Editing a minibinder against a bacterial SnoaL-like protein

The target, a bacterial SnoaL-like domain-containing protein: MSEPLVVALSKRQLEAYNRADLDAFCACYHADVMVLDHEGTCTTRGMDAFRERYRTMFDAHRDVHGRVDERIVLGEHVVELEHWSRVRKDTGERVSGTVVVRYTEQDGLIRIAEFLRPRG

The starting design, a 92-residue minibinder: DFEEAILRLADRLFRALRSDDPDFEGEAKEILRALERLSRRVRRRRRRRRRRNGDDFDDEAAADDEQLRHFLRALRILRKILRFFLRHQENQ

Modelled complex:
Amino acid sequence: MSEPLVVALSKRQLEAYNRADLDAFCACYHADVMVLDHEGTCTTRGMDAFRERYRTMFDAHRDVHGRVDERIVLGEHVVELEHWSRVRKDTGERVSGTVVVRYTEQDGLIRIAEFLRPRG
Amino acid sequence: DFEEAILRLADRLFRALRSDDPDFEGEAKEILRALERLSRRVRRRRRRRRRRNGDDFDDEAAADDEQLRHFLRALRILRKILRFFLRHQENQ
Repeated sequence: MSEPLVVALSKRQLEAYNRADLDAFCACYHADVMVLDHEGTCTTRGMDAFRERYRTMFDAHRDVHGRVDERIVLGEHVVELEHWSRVRKDTGERVSGTVVVRYTEQDGLIRIAEFLRPRG
Repeated sequence: DFEEAILRLADRLFRALRSDDPDFEGEAKEILRALERLSRRVRRRRRRRRRRNGDDFDDEAAADDEQLRHFLRALRILRKILRFFLRHQENQ
């Protein structure tokens, strides 16, 4: 059975993320992409800003890795619990965390990414 | 409608995760209880459908069972998310 497009996109962008492949990563996203933080505030809007955000992140880190064990399709969304880690190039420090991500597809691409993380 | 109920609880979960409400634990526990109640309703529906059809499934019965299984998986994952954030709060 074919999986929903938003699930396929979320997997494809994660594979690109784990390769630090900026072009393949951005290709999964809509030209009008929005990134929302845990308060619902749009922190990144449009492909130019989106690409620059991730270019900066990939340039500043090595061993960038995300792992998603389970995905939920809820209507037009996919919801994931992602465990991420990376090493800061400037200090050598490994940083890691866990975030809930909800992706919304529009026009065959990811239009909205909402990131939620534990408080405190 | 099970799907609509699941979507409403997911919405409630996301609003709770975005809130700075100091009583997150109380709201999360309420959502967990609602998710478990809905899970029990879906499991009852699935058991009743299986008893009626036995081993003699047609395509419609198989599709119904697959959808109910999908709903149970969604509910399990939503509970997993809430339990993760509850554990994280307790470790702070």

The site on the target was a set of strands bearing the hydrophobic Ile72, Leu74, Val79, Leu81, Val100 and Leu116, together with Arg102 and Glu114. Around these lay loops containing Glu39, Glu70, Pro118 and Arg119. The binder met this surface mainly with its first and third helices. All structures and outcomes here were computed, and none was checked by experiment.

1. The first variant changed binder Phe14 to Met. In helix 1, the phenylalanine had packed against target Val79, Arg102 and Leu116. This edit was a predicted setback for binding, and the starting sequence remained the working design. The variant could not be placed reliably on the target. A flexible methionine probably filled this broad patch less well than a flat, rigid ring.

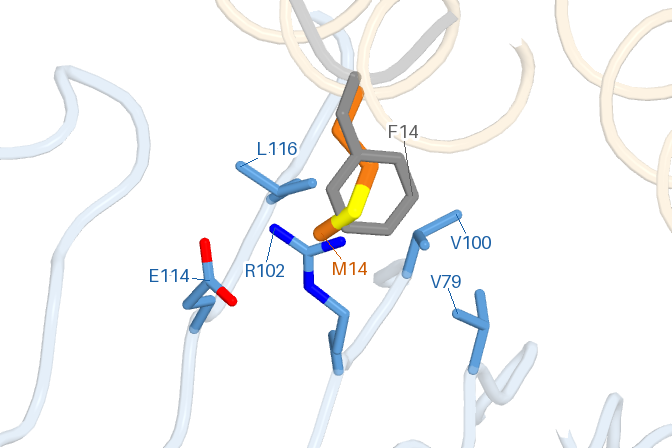
Phe14 to Met near target Val79, Arg102 and Leu116, with the old side chain gray, the new one orange and target residues blue. These views use one predicted model apiece and draw its polar contacts as dashes; only those that persist from model to model count as bonds in the text.

2. Next came Asp20 to Asn, Arg83 to Leu and Glu90 to Lys. The binder's loop residue Asp20 had sat near the like-charged target Glu39, while the other two had no lasting contacts. The modelled hold on the target was stronger, and this became the working design. Asn20 only grazed target Arg119, but binder Arg18 gained a hydrogen bond to that residue's backbone, and binder Ile81 and Phe85 reached target Val100 and Leu116, respectively. Relief of charge repulsion was a plausible cause, though no edit was tested alone.

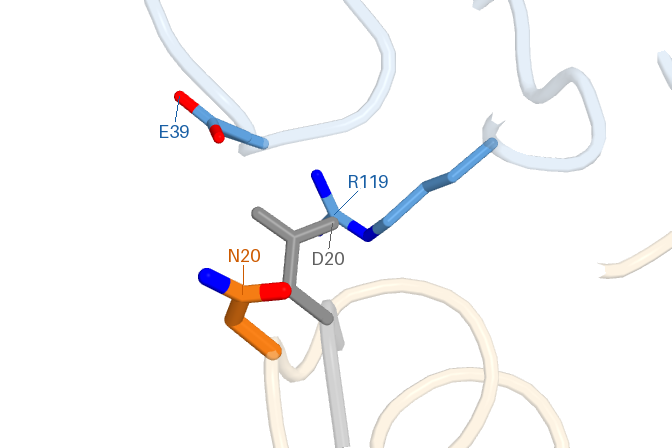
Asp20 to Asn, with target Glu39 and Arg119.

3. This variant combined Ala10 to Trp, Arg18 to Tyr and Asn20 to Ala. Binder Ala10 had touched target Leu74, and Asn20 had brushed Arg119. Arg18, in helix 1, had formed a salt bridge with target Glu114, packed on Leu116 and bonded to the Arg119 backbone. The predicted interaction was severely undermined, and the edits were dropped. Trp10 reached target Ile72, Val79 and Val100, and Tyr18 lay against His38 through Gly40, but both Arg18's salt bridge and its backbone bond were gone. The added packing apparently did not compensate.

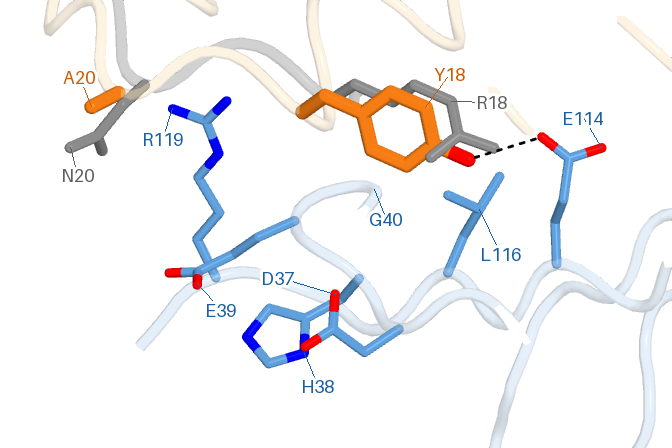
Arg18 to Tyr and Asn20 to Ala, with target Asp37 through Gly40, Glu114, Leu116 and Arg119.

4. The edits here were Leu7 to Val, Leu78 to Ala and Phe84 to Arg. Binder Leu7 had rested on target Leu74, Leu78 on Ile72, and Phe84 on Leu81, Thr98 and Pro118. The binder was predicted to bind far less tightly, so the working design stood. No dependable binding arrangement emerged. Shortening two hydrophobic side chains and charging a third probably weakened the packing of both helices.

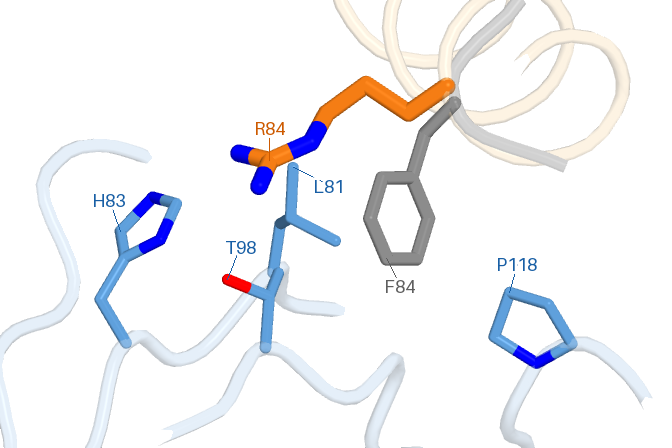
Phe84 to Arg, overlaid on the earlier design's pose, with target Leu81, His83, Thr98 and Pro118.

5. Phe14 to Tyr was tried with Arg76 to Tyr and Phe85 to Leu. Binder Phe14 had covered target Val79, Val100, Arg102 and Leu116. In helix 3, Arg76 had paired with target Glu70, and Phe85 had packed on Val100 and Leu116 through Pro118. These edits were predicted to weaken binding greatly and were discarded. The binder's position became uncertain. A buried hydroxyl, a missing charge or a smaller hydrophobic side chain could each have contributed.

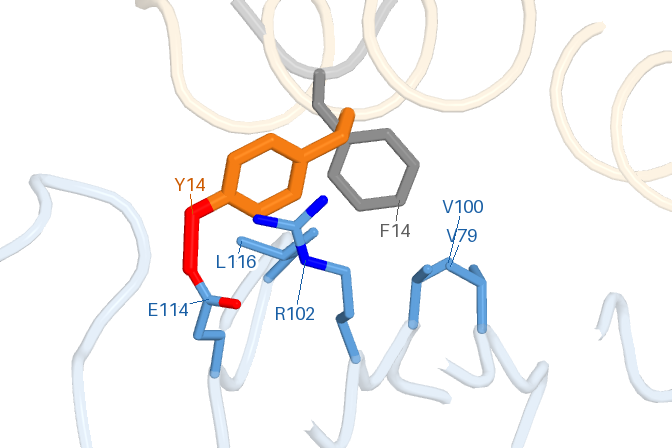
Phe14 to Tyr, with target Val79, Val100, Arg102, Glu114 and Leu116.

6. This variant carried Leu7 to Glu, Lys80 to Arg and Lys90 to Arg. Binder Leu7 had packed on target Leu74, Lys80 had just reached Leu81, and Lys90 had no regular partner. Computed binding deteriorated, and the edits were not kept. Arg80 gained a salt bridge to target Glu70, but binder Gln89 lost its hydrogen bond to the target Arg119 backbone. Glu7 still lay on target Leu74, where a carboxylate was probably a poor match for the hydrocarbon surface.

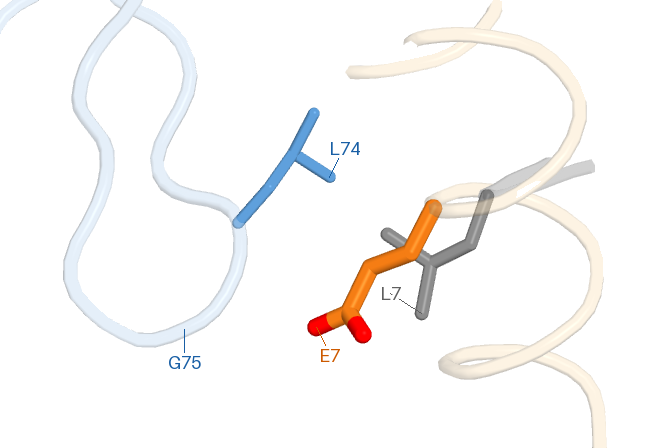
Leu7 to Glu, with target Leu74 and Gly75.

7. The single edit Ala74 to Gln altered a helix 3 residue that had packed against target Ile72. It was a major setback for predicted binding and was left behind. Gln74 kept that contact and bonded to the target Val73 backbone. However, binder Phe14, Arg76 and Gln89 lost contacts with target Val100, Glu70 and Arg119, respectively. Such scattered losses suggested that the longer side chain had shifted the whole binder.

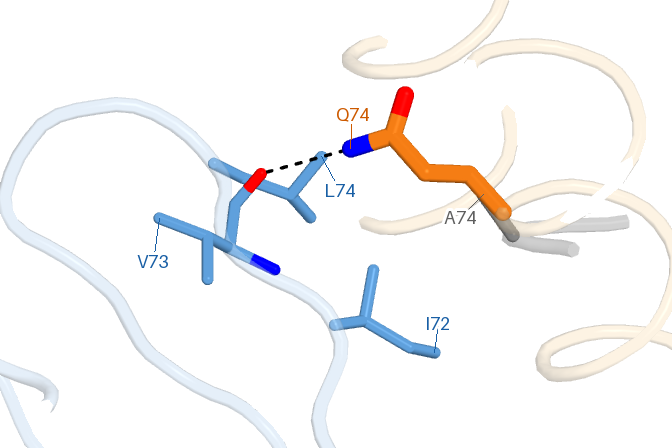
Ala74 to Gln, with target Ile72, Val73 and Leu74.

8. Glu66 to Ala, Arg76 to Ala and Phe84 to Trp came together. Binder Glu66 had no consistent contact, Arg76 had paired with target Glu70, and Phe84 had covered Leu81, Thr98 and Pro118. The predicted hold on the target was weaker, and the working design was unchanged. Trp84 kept the old ring's contacts and added target Val100, while Ala76 made none. Losing the salt bridge may have outweighed the extra packing, though the tryptophan itself could have fitted poorly.

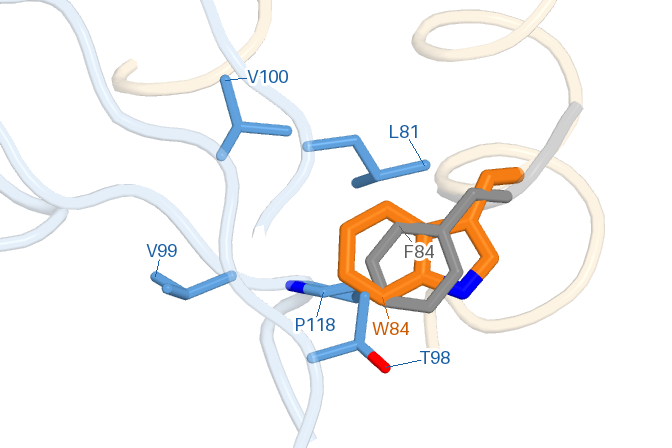
Phe84 to Trp, with target Leu81, Thr98, Val100 and Pro118.

9. Arg18 to Tyr was then made alone, replacing the binder residue that had engaged target Glu114, Leu116 and Arg119 while lying near the like-charged Arg102. The modelled interaction was badly undermined, and arginine was retained. Tyr18 packed along target Asp37 through Gly40 and hydrogen-bonded to Glu114, but the salt bridge and backbone bond disappeared, as did the polar contacts of binder Arg76 and Gln89. This edit could therefore account for the loss in variant 3. A neutral hydroxyl seemed a poor substitute for a positive charge.

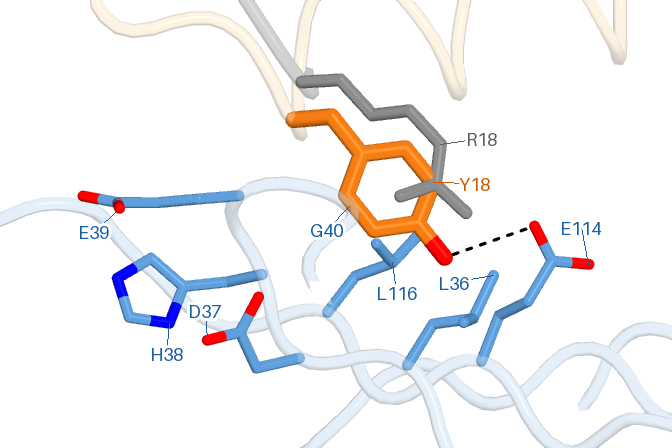
Arg18 to Tyr, with target Leu36 through Gly40, Glu114 and Leu116.

10. The next edits were Asn20 to Met, Arg76 to Lys and Phe84 to His. These binder residues had, respectively, skimmed target Arg119, paired with Glu70, and packed around Leu81 and Pro118. The binder appeared in the model to bind much less tightly, and nothing was carried forward. It found no well-defined position. Since lysine preserved the charge, the smaller, more polar His84 was a reasonable suspect, but the effects could not be separated.

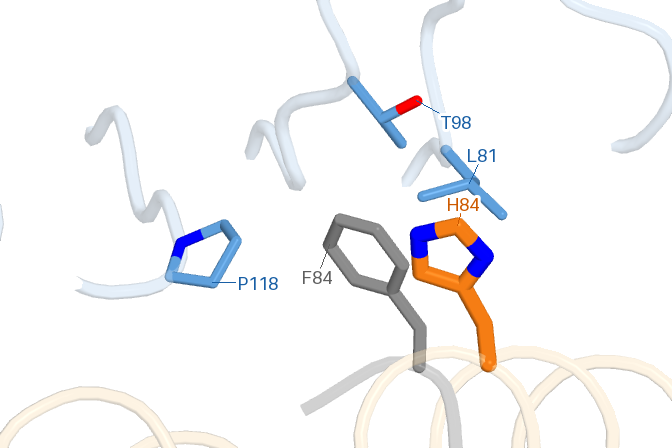
Phe84 to His, with target Leu81, Thr98 and Pro118.

11. Arg18 to Gln put a shorter amide in place of the binder's partner for target Glu114, Leu116 and Arg119. It was predicted to weaken binding sharply and was set aside. No trustworthy complex was obtained. Glutamine and tyrosine can both donate hydrogen bonds, so what both lacked was probably arginine's charge at the end of a long, flexible chain.

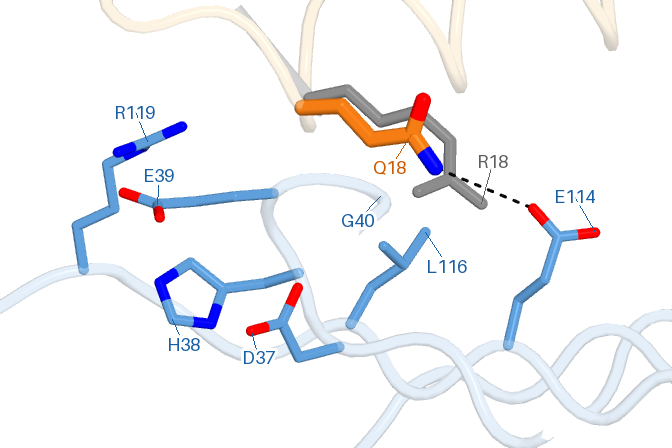
Arg18 to Gln, with target Asp37 through Gly40, Glu114, Leu116 and Arg119.

12. Glu3 to Lys reversed a charge near the start of the binder's first helix, at a residue with no persistent target contact. Predicted binding deteriorated greatly, and Glu3 stayed. Lys3 also had no partner, yet binder Arg18 and Gln89 both lost their bonds to the target Arg119 backbone. The local contacts did not explain this result.

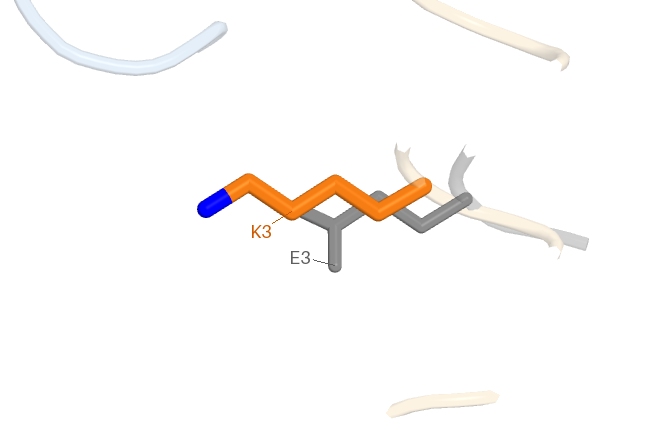
Glu3 to Lys, with no target residue near enough to be drawn.

13. This variant joined Phe14 to Tyr, Arg76 to Ala and Gln89 to His. Binder Phe14 had covered the patch around target Val100, Arg76 had paired with Glu70, and the loop residue Gln89 had packed on Arg119 and bonded to its backbone. Together, the edits were a large predicted setback and were abandoned. Tyr14 kept target Val79, Arg102 and Leu116 but lost Val100, and neither Ala76 nor His89 held a contact. Giving up polar anchors at both ends of the site probably added to any cost of the tyrosine.

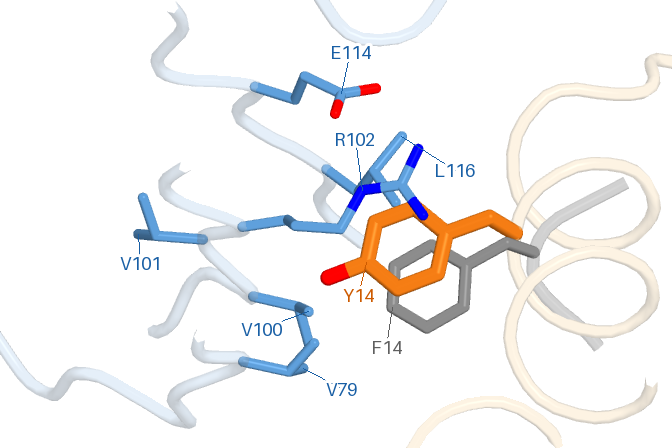
Phe14 to Tyr, with target Val79, Val100, Arg102, Glu114 and Leu116.

14. Ala10 to Ile was combined with His70 to Asn and His88 to Asn. Binder Ala10 had touched target Leu74, His70 had no stable partner in the working design, and His88 had rested on Pro118. The computed hold on the target was much stronger, making this the new working design. Ile10 took over target Val79 from binder Phe14, Asn70 bonded to the target Val73 backbone, and Asn88 stayed on Pro118. Binder Glu3 and Ile6 also settled onto target Leu74, with Glu3 bonding to the Gly75 backbone. Isoleucine may have seated helix 1 better, although the credit belonged to the three edits jointly.

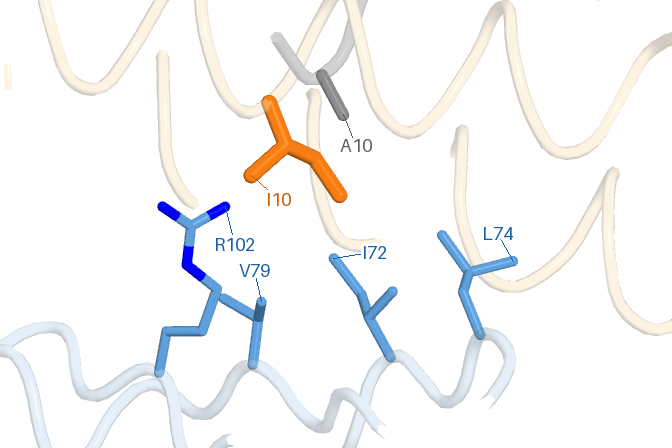
Ala10 to Ile, with target Ile72, Leu74, Val79 and Arg102.

15. Leu17 to Val shortened a helix 1 residue that had packed on target Leu116 and made a backbone hydrogen bond to Arg119. The predicted interaction was reinforced, and the edit joined the working design. Val17 still touched target Leu116, and binder Asn20 now packed on Arg119. The smaller side chain may have let the adjoining loop settle closer. Hydrogen bonds from binder residues 17, 19 and 70 were lost, however, so the contacts explained the gain only partly.

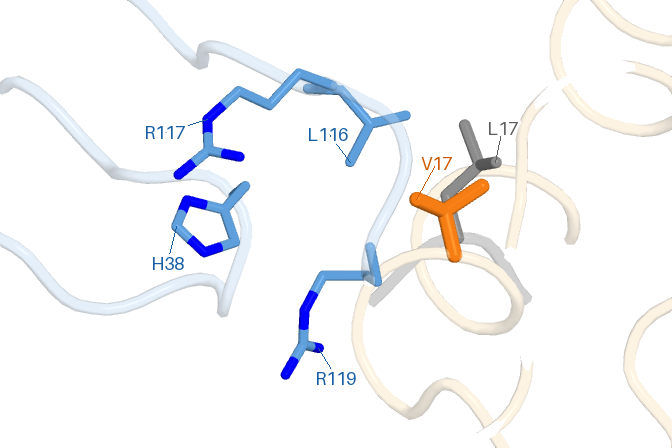
Leu17 to Val, with target His38, Leu116, Arg117 and Arg119.

16. Ile77 to Val removed a methyl group from a helix 3 residue that had packed on target Glu70 and Ile72. The binder was predicted to bind about as tightly, and the working design kept isoleucine. Val77 preserved both contacts, while binder Ile10 and Leu78 picked up target Ile72. The extra methyl seemed dispensable, perhaps because neighboring residues could cover the same surface.

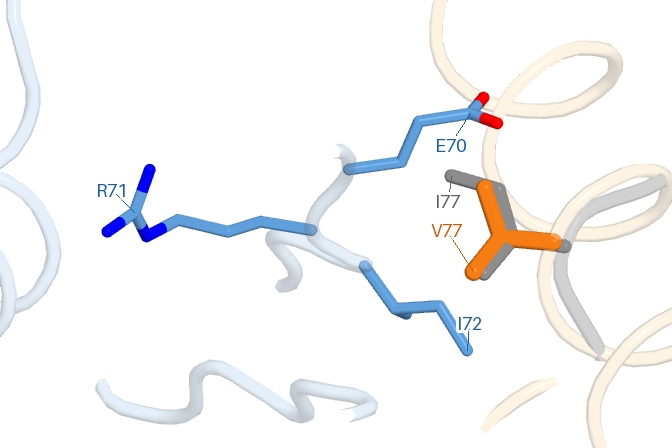
Ile77 to Val, with target Glu70, Arg71 and Ile72.

The best design overall was variant 15, which carried Ala10 to Ile, Leu17 to Val, Asp20 to Asn, His70 to Asn, Arg83 to Leu, His88 to Asn and Glu90 to Lys. It was predicted to bind far better than the starting design, with a confidently modelled interface.

Its sequence: DFEEAILRLIDRLFRAVRSNDPDFEGEAKEILRALERLSRRVRRRRRRRRRRNGDDFDDEAAADDEQLRNFLRALRILRKILLFFLRNQKNQ

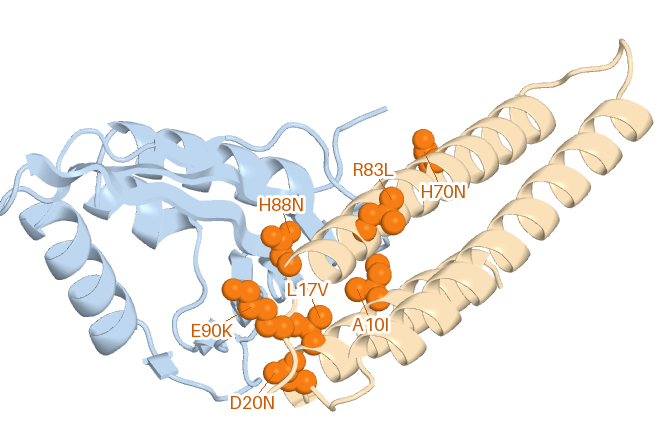
The final complex, with the target pale blue, the binder pale orange and the side chains that differ from the start shown as orange spheres.

For this target, the predictions favored hydrophobic cover over the strands, held at the edges by polar contacts. In binder helix 1, that meant Leu7 on target Leu74, Ile10 on Val79, an aromatic Phe14 over Val100 and Leu116, and a compact Val17. In helix 3, it meant a small Ala74 and a branched aliphatic residue at 77 against target Ile72, with Phe84 and Phe85 spanning the surface from Leu81 to Pro118.

The clearest polar preference was for binder Arg18, which paired with target Glu114 and reached the Arg119 backbone. The best design also placed binder Asp11 against target Arg102, Arg76 and Lys80 against Glu70, Gln89 against Arg119, and a neutral residue at 20 near Glu39. Single edits argued against methionine at binder position 14, tyrosine or glutamine at 18, glutamine at 74 and lysine at 3. Combined edits argued, less directly, against putting polar groups into the hydrophobic patches or trading a salt bridge for extra aromatic packing.